# A Minibinder Meets a Cysteine-Rich Loop

A cysteine sits on an unusual loop of this target, with a glycine just before it and another cysteine and a proline just after. The target is a rhodanese domain-containing protein from Bacteroidota, and the site includes that loop, neighboring loops and a few helical residues.

The target sequence: MNARNLIFIFFTMFCMQVKAQISPLPWKPEQMIVPASLVAVIKSDAPQKPLIINVGPSGLIKGAINIGPAREEANAESLKKLLAKEKKYKEIIVYCGCCPYKNCPNIRPAYTLLSAMGFTNFKLLDLPQNLKADWIDRGYPMSK

The starting binder, 66 residues with two helices: DEEELTEEEIEEQLKDIKSQLDMIEVTLKEFEDYREEGGDDPEEIEDYAQMLSNMIEILEMDIEML

The predicted pose of the binder on its target:
Amino acid sequence: MNARNLIFIFFTMFCMQVKAQISPLPWKPEQMIVPASLVAVIKSDAPQKPLIINVGPSGLIKGAINIGPAREEANAESLKKLLAKEKKYKEIIVYCGCCPYKNCPNIRPAYTLLSAMGFTNFKLLDLPQNLKADWIDRGYPMSK
Amino acid sequence: DEEELTEEEIEEQLKDIKSQLDMIEVTLKEFEDYREEGGDDPEEIEDYAQMLSNMIEILEMDIEML
Repeated sequence: MNARNLIFIFFTMFCMQVKAQISPLPWKPEQMIVPASLVAVIKSDAPQKPLIINVGPSGLIKGAINIGPAREEANAESLKKLLAKEKKYKEIIVYCGCCPYKNCPNIRPAYTLLSAMGFTNFKLLDLPQNLKADWIDRGYPMSK
Repeated sequence: DEEELTEEEIEEQLKDIKSQLDMIEVTLKEFEDYREEGGDDPEEIEDYAQMLSNMIEILEMDIEML
């Protein structure tokens, strides 16, 4: 076996390890909020409510600001501009309703931006499947 | 009669539909790449199928709202 074959085998094994490695989720469990808890907040008469931000394609949660898919540069810029107006301790809840967050291309950029800008009081809405299954079908408050 | 969408709401809905289609296409490409590289783990295949199913469900909802 020549040196070129040994290098190729080693490189292939290294690439398989890197490719097979699932990046850990960047958020912690305590940064998640379940739908029922957000519903209680939305229905309350409290004068100050969290800023609820949709960073995905379908923004139907009542009272949410619709940024749109945060994987798109223009929407990430809009999110940054929105957040620049807020104090770092502002309670913020972000969601993407497309799919489980493990594979969502929108929630990771939004989380990264919030963390990089120094926000200390933000959470991700826990939608295990999608907005339809985990919010709409449960009869939770919609913008329409 | 149901609530009528404004011109701006229609444009926003069409943008959401296009975005969801783009996400489905990307996910399908990732699945094809996984298979081309020899991926055959049944759990991984089911994860791709479930992810596509969830995305298609949202796409169908977005279309129905037009």

All structures and binding effects here are computed rather than measured, so they may be mistaken. At the outset, the model cannot place the binder on the target with any certainty. Each candidate carries one or two binder substitutions and is compared with the working design, the best one so far.

## The two helices and the N-terminal loop

How does Q20F, in the binder's first helix, alter the interaction with the target? The predicted interaction is diminished. Neither the glutamine nor the bulkier phenylalanine yields a reliable placement, so contacts cannot explain the drop.

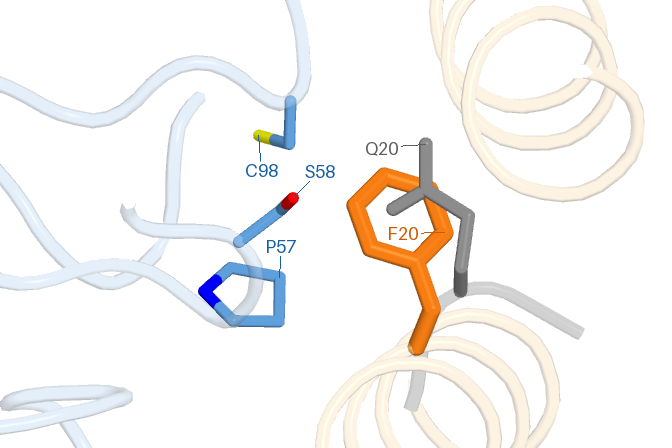
Q20F near target P57, S58 and C98, with the old side chain in gray, the new one in orange and target residues in blue. Only one of the repeated predictions is pictured each time, with dashes for its possible hydrogen bonds; the description keeps to bonds found in a majority of the models.

Does E3D/M65V, which changes the N-terminal loop and the end of the second helix, weaken or strengthen binding? It weakens predicted binding. The binder's position stays uncertain, and this candidate alone cannot separate the two substitutions.

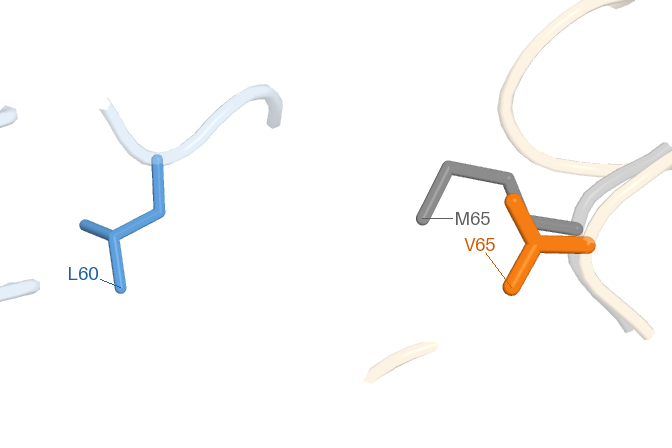
M65V beside target L60.

Should E57I, in the second helix, be considered a gain-of-binding variant? No, it is predicted to lose binding. Exchanging an acid for a branched hydrocarbon leaves the complex unresolved, with no dependable contacts to interpret.

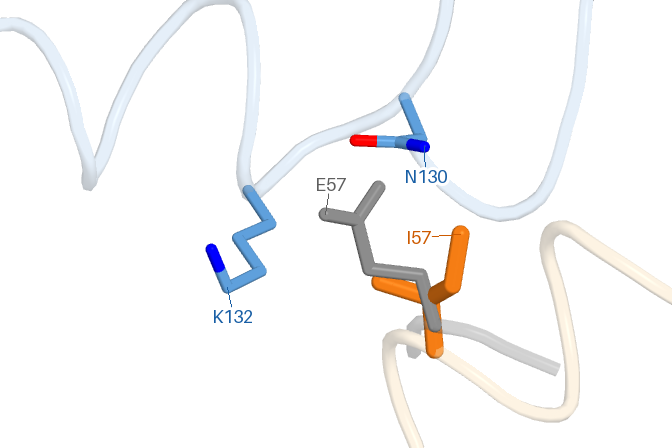
E57I with target N130 and K132.

What consequence does E3D have by itself? Essentially none: modelled binding is unchanged, and the placement is still uncertain. The shorter acid appears harmless, which points to M65V as the likelier cause of the earlier pair's loss.

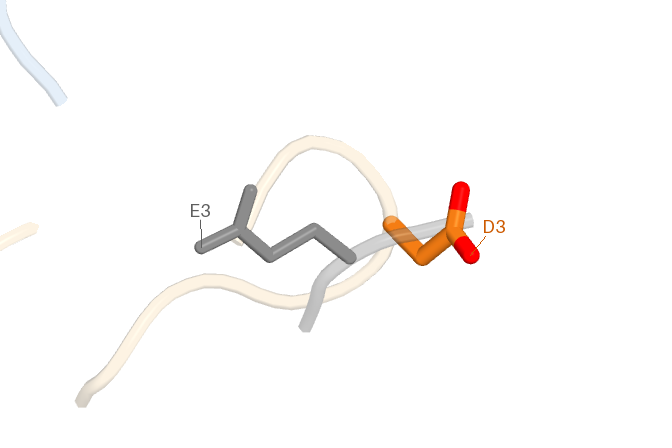
E3D, with the old binder overlaid on the new pose and no target residue near enough to draw.

## The second helix and target N130

How does E57Q alter the interaction? The computed interaction is enhanced. The binder now takes a defined position, with Q57 hydrogen bonding to target N130. Glutamine keeps glutamate's reach but drops the charge and can donate as well as accept hydrogen bonds. That may suit an asparagine partner, and isoleucine offered no such group. This candidate becomes the working design.

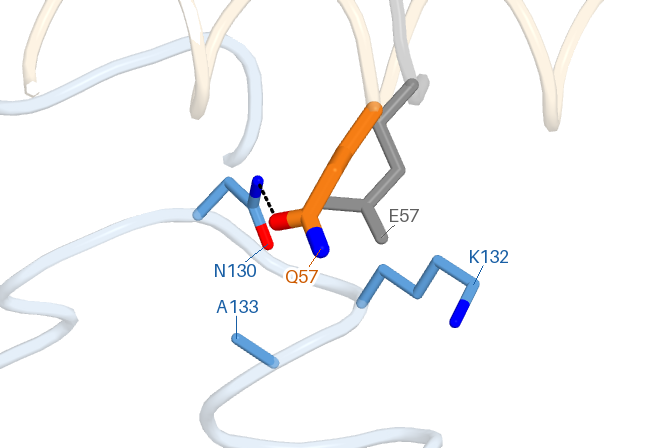
E57Q among target N130, K132 and A133.

Does D22A/M65Q, with a substitution in each helix, weaken or strengthen binding? It greatly weakens predicted binding. Binder D22 only grazed target R71, while binder M65 rested against target L60, and without them the defined placement disappears. Both valine and glutamine at 65 have now accompanied losses, so methionine's long nonpolar chain may matter at this stage, though D22A could share the blame.

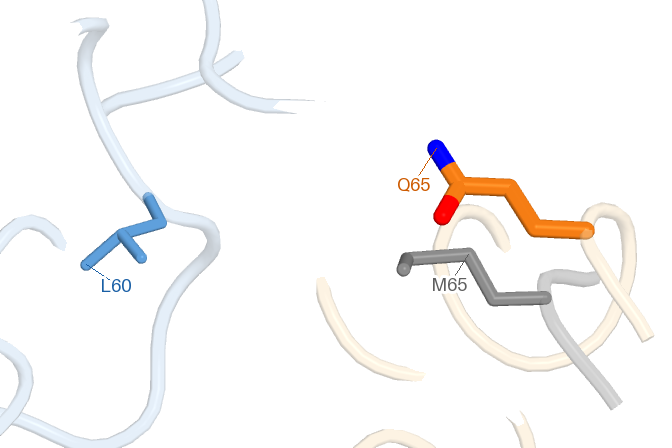
M65Q next to target L60.

Is Q57P a gain-of-binding variant? No, the predicted loss is large. The binder gives up its side-chain hydrogen bond to target N130 and can no longer be placed reliably. Proline also lacks the backbone NH that a helix depends on, so it may distort the second helix.

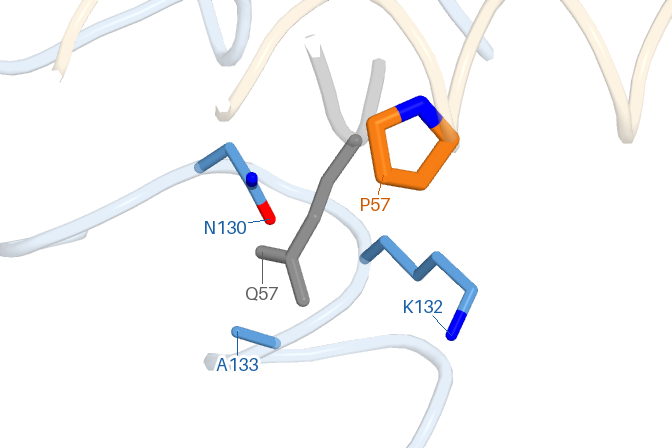
Q57P with target N130, K132 and A133.

What consequence does N54S, about a helical turn earlier, have for binding? Predicted binding becomes much stronger. Binder N54 lay against target Q129 and made a backbone hydrogen bond to N130. Serine keeps both interactions, adds a hydrogen bond to the Q129 backbone and also meets target C99.

The smaller polar side chain probably lets the helix seat more snugly. Binder M23 now reaches target R71, M51 reaches C99, and Q57 hydrogen bonds to Q129. In exchange, binder D16 leaves target P57, and binder I58 leaves target L131 and K132. N54S joins E57Q in the working design.

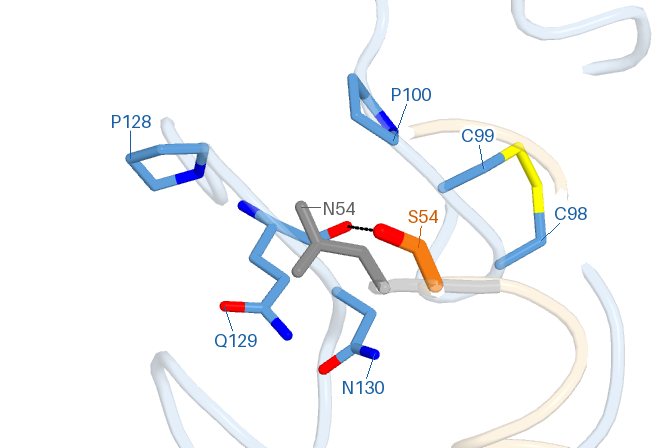
N54S between target C98, C99 and P100 and target P128, Q129 and N130.

## Around target P57 and C98

How does M23W/M61I, spanning both helices, alter the interaction? The modelled interaction is sharply diminished. Binder M23 nestled against target R71, C98 and P105. Tryptophan keeps R71 and P105 and adds P57 and N106, but loses C98. Isoleucine at 61 meets the same target residues as methionine did, K132 and I136.

Elsewhere, binder Q20 gains target P57, but S54 and Q57 lose contacts with target Q129, and binder I58 comes off C98. The large ring may be levering the binder away, although neither substitution is tested alone.

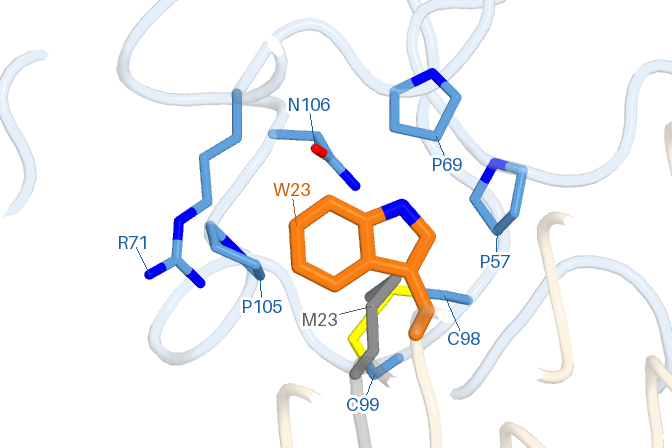
M23W with target P57, R71, C98, P105 and N106 among its neighbors.

Does D62N, near the end of the second helix, weaken or strengthen binding? It weakens binding in the prediction. Binder D62 hydrogen bonds to target S58, whereas asparagine bonds to the backbone of target P57. The shape is nearly the same, so the charge or the particular partner may make the difference.

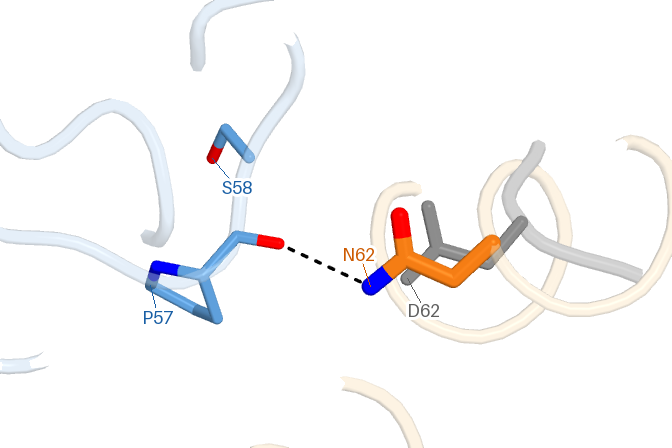
D62N beside target P57 and S58.

Should D62T be considered a gain-of-binding variant? No, it is expected to lose binding. Threonine gives up the bond to target S58 and finds no lasting partner. Binder Q20 gains packing and a hydrogen bond at target P57, and binder I58 regains K132, but M23, M51 and S54 lose their packing with target R71, C99 and Q129, respectively. Both neutral replacements fall short, hinting at a preference for an acid at 62.

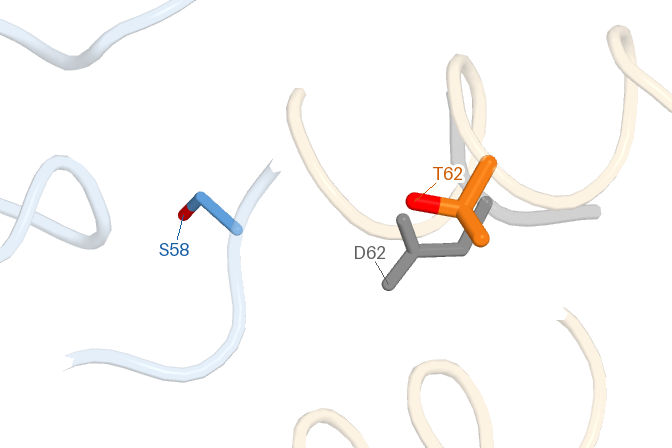
D62T near target S58.

What consequence does Q20L have for binding? Computed binding becomes stronger. Binder Q20 merely brushed target P57 and C98, while leucine sits against P57, a sensible nonpolar match for the proline ring. Binder D16 also returns to P57, M55 packs against C98, and binder I58 regains K132. The bond from binder D62 to target S58 disappears, so it is evidently dispensable.

Phenylalanine did poorly here in the starting design, suggesting that size and shape matter along with hydrophobicity, though the background was different. Q20L enters the working design.

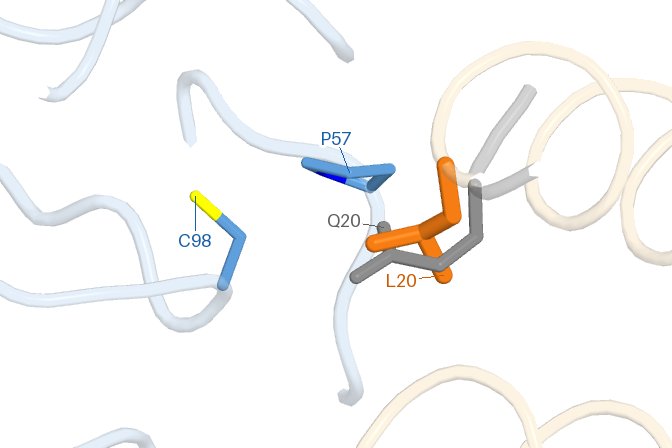
Q20L facing target P57 and C98.

How does I58F, in the second helix, alter the interaction? The predicted interaction is greatly diminished. Binder I58 fits among target S58, C98, N130 and K132. Phenylalanine trades N130 for G97 and L131, and binder D16 and D62 gain contacts with target S58. However, binder M55 loses its backbone-to-backbone hydrogen bond with target C98, and S54 no longer packs against Q129. The ring probably crowds this spot, displacing contacts worth more than those it adds.

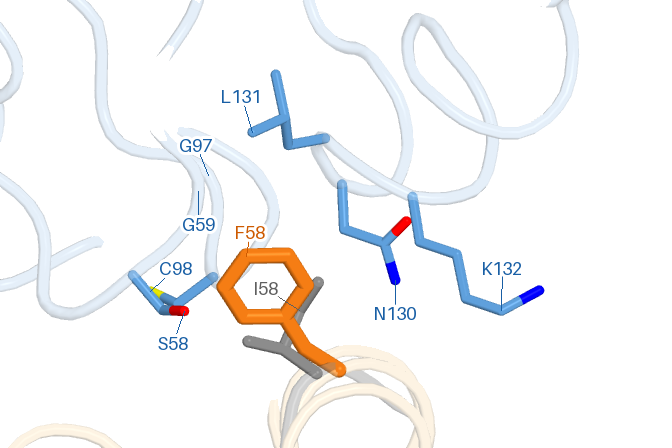
I58F surrounded by target S58, G97, C98, N130, L131 and K132.

## Target R71, the rim and the center

Does V26E/D62E, one substitution per helix, weaken or strengthen binding? It strengthens predicted binding. Binder V26 had no persistent partner, but glutamate forms a salt bridge with target R71. At 62, aspartate only skimmed target P57, and glutamate lightly touches P57, S58 and G59. The new charge pair is a plausible explanation, but the two effects are not separated. Both substitutions stay in the working design.

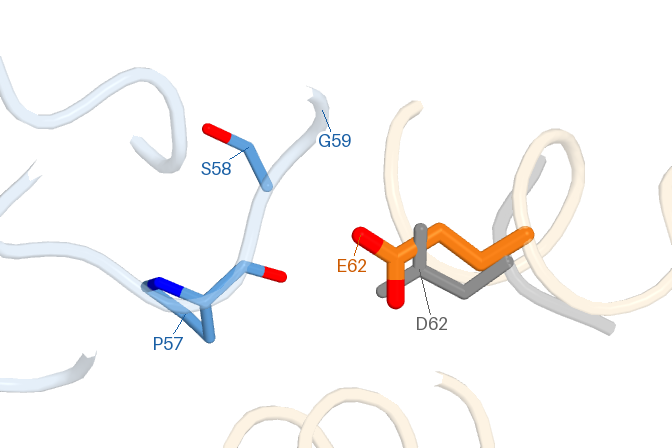
D62E alongside target P57, S58 and G59.

Is E4D, in the N-terminal loop, a gain-of-binding variant? No, it is about neutral in the model. Neither acid makes lasting contact with the target, so side-chain length probably matters little here. The working design keeps E4.

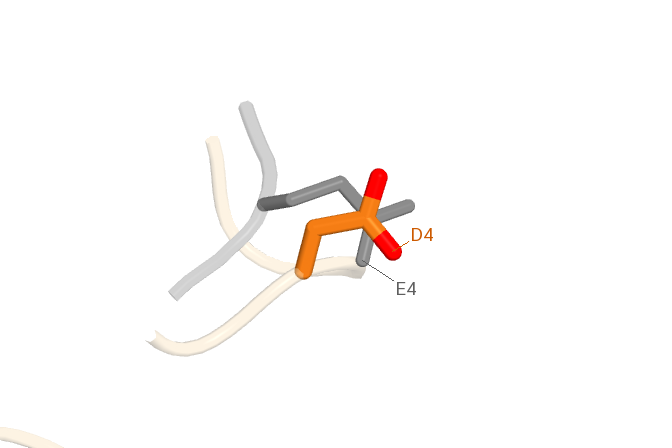
E4D, with no target residue within drawing distance.

What consequence does L20M/S54I have for binding? Predicted binding becomes much weaker. Binder L20 rested on target P57, and S54 packed against C99 and Q129 while hydrogen bonding to Q129 and N130. With both replaced, the model cannot settle on a placement. Isoleucine is bulkier than serine and has no hydroxyl, a likely problem where shrinking asparagine helped, but L20M may contribute too.

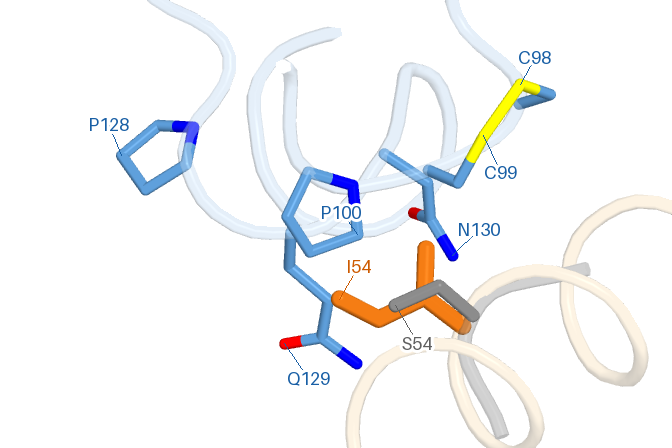
S54I overlaid on the earlier design's pose, near target C98, C99, P100, Q129 and N130.

How does L20S/E36D, both in the first helix, alter the interaction? The modelled interaction is diminished. Serine hardly reaches target P57, where leucine packed, and neither acid at 36 engages the target steadily. Binder D16 loses P57, M55 loses its backbone bond with C98, and binder I58 leaves target S58.

New contacts from binder M61 and M65 to target L60, and from E62 to target S58, apparently do not compensate. The small polar residue at 20 is the likelier cause, though it is not tested alone.

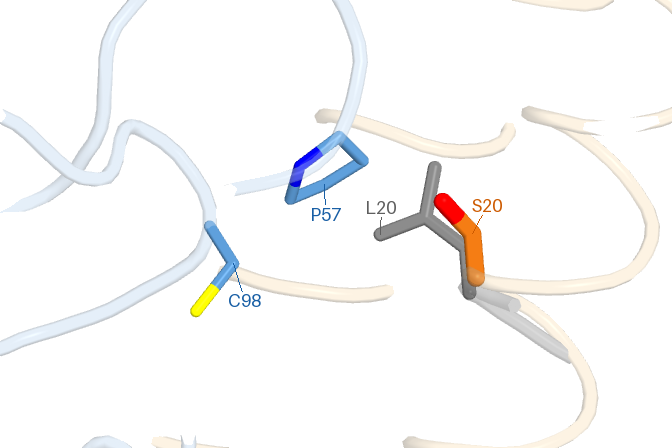
L20S near target P57 and C98.

Does Q57W weaken or strengthen binding? It weakens predicted binding severely. Binder Q57 hydrogen bonded to both target Q129 and N130, and with tryptophan the placement becomes unreliable. A bulky indole probably cannot reproduce the geometry of that slim amide.

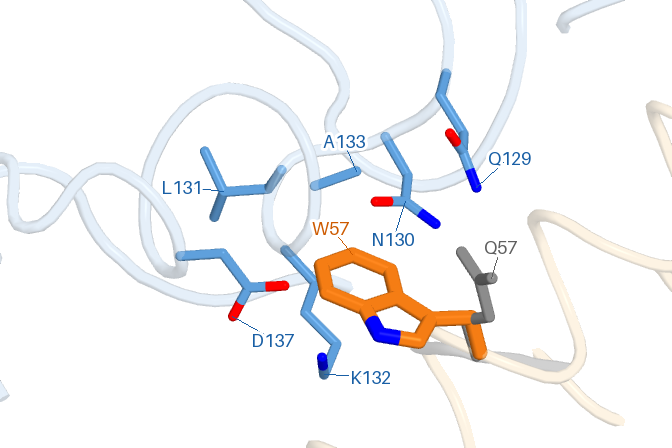
Q57W overlaid on the earlier design's pose, with target Q129, N130, L131, K132, A133 and D137.

Should E26D be considered a gain-of-binding variant? No, predicted binding is about the same. Aspartate preserves the salt bridge to target R71, perhaps because arginine's long, flexible side chain can meet either acid. The working design retains E26.

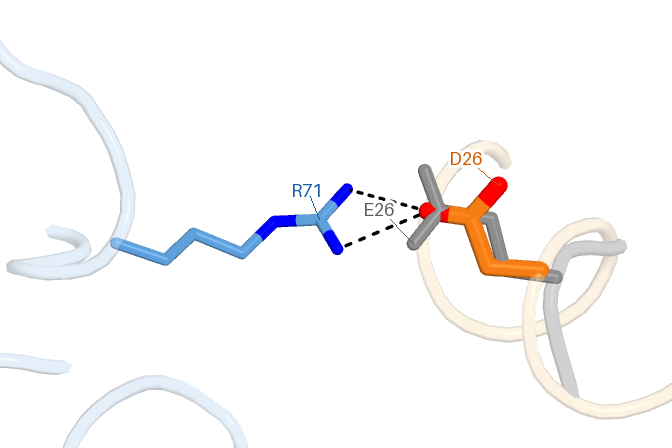
E26D beside target R71.

## The whole interface

The best design overall carries Q20L/V26E/N54S/E57Q/D62E. Its predicted binding is far better than that of the start, and the model is confident about its interface.

Its sequence: DEEELTEEEIEEQLKDIKSLLDMIEETLKEFEDYREEGGDDPEEIEDYAQMLSSMIQILEMEIEML

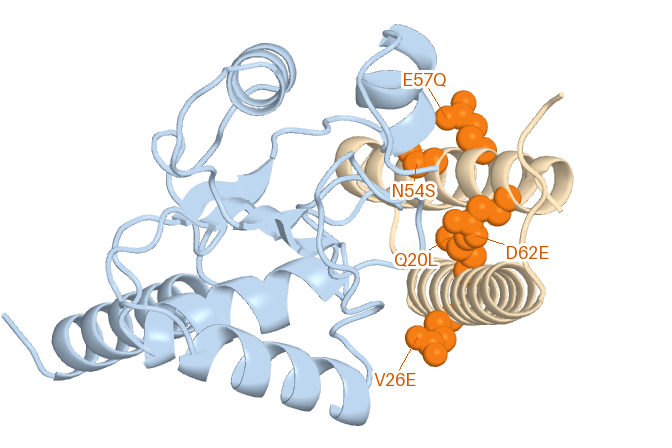
The final complex, with the target in pale blue, the binder in pale orange and the side chains that differ from the start as orange spheres.

The predictions favor a close fit between the binder's second helix and two stretches of the target, C98–C99 and Q129–N130. That calls for a small polar serine at binder position 54 and a neutral glutamine amide at 57. Around them, binder M51, M55 and I58 cover the two cysteines, M55 adds a backbone hydrogen bond to C98, and M61 lies against target K132 and I136.

On the first helix, the predictions favor moderately sized nonpolar residues, with leucine at 20 against target P57 and methionine at 23 against R71, C98 and P105. At the rim, either acid at binder position 26 pairs with target R71, and an acid also seems preferable at 62. Binder E43 and D47 form salt bridges with target K102, though neither is varied here.

The main thing the predictions disfavor is excess bulk. Every candidate with a new aromatic ring, at binder position 20, 23, 57 or 58, fares worse, even when the ring touches more of the target. Proline or isoleucine at 57 is also best avoided, as are, less certainly, isoleucine at 54 and serine at 20.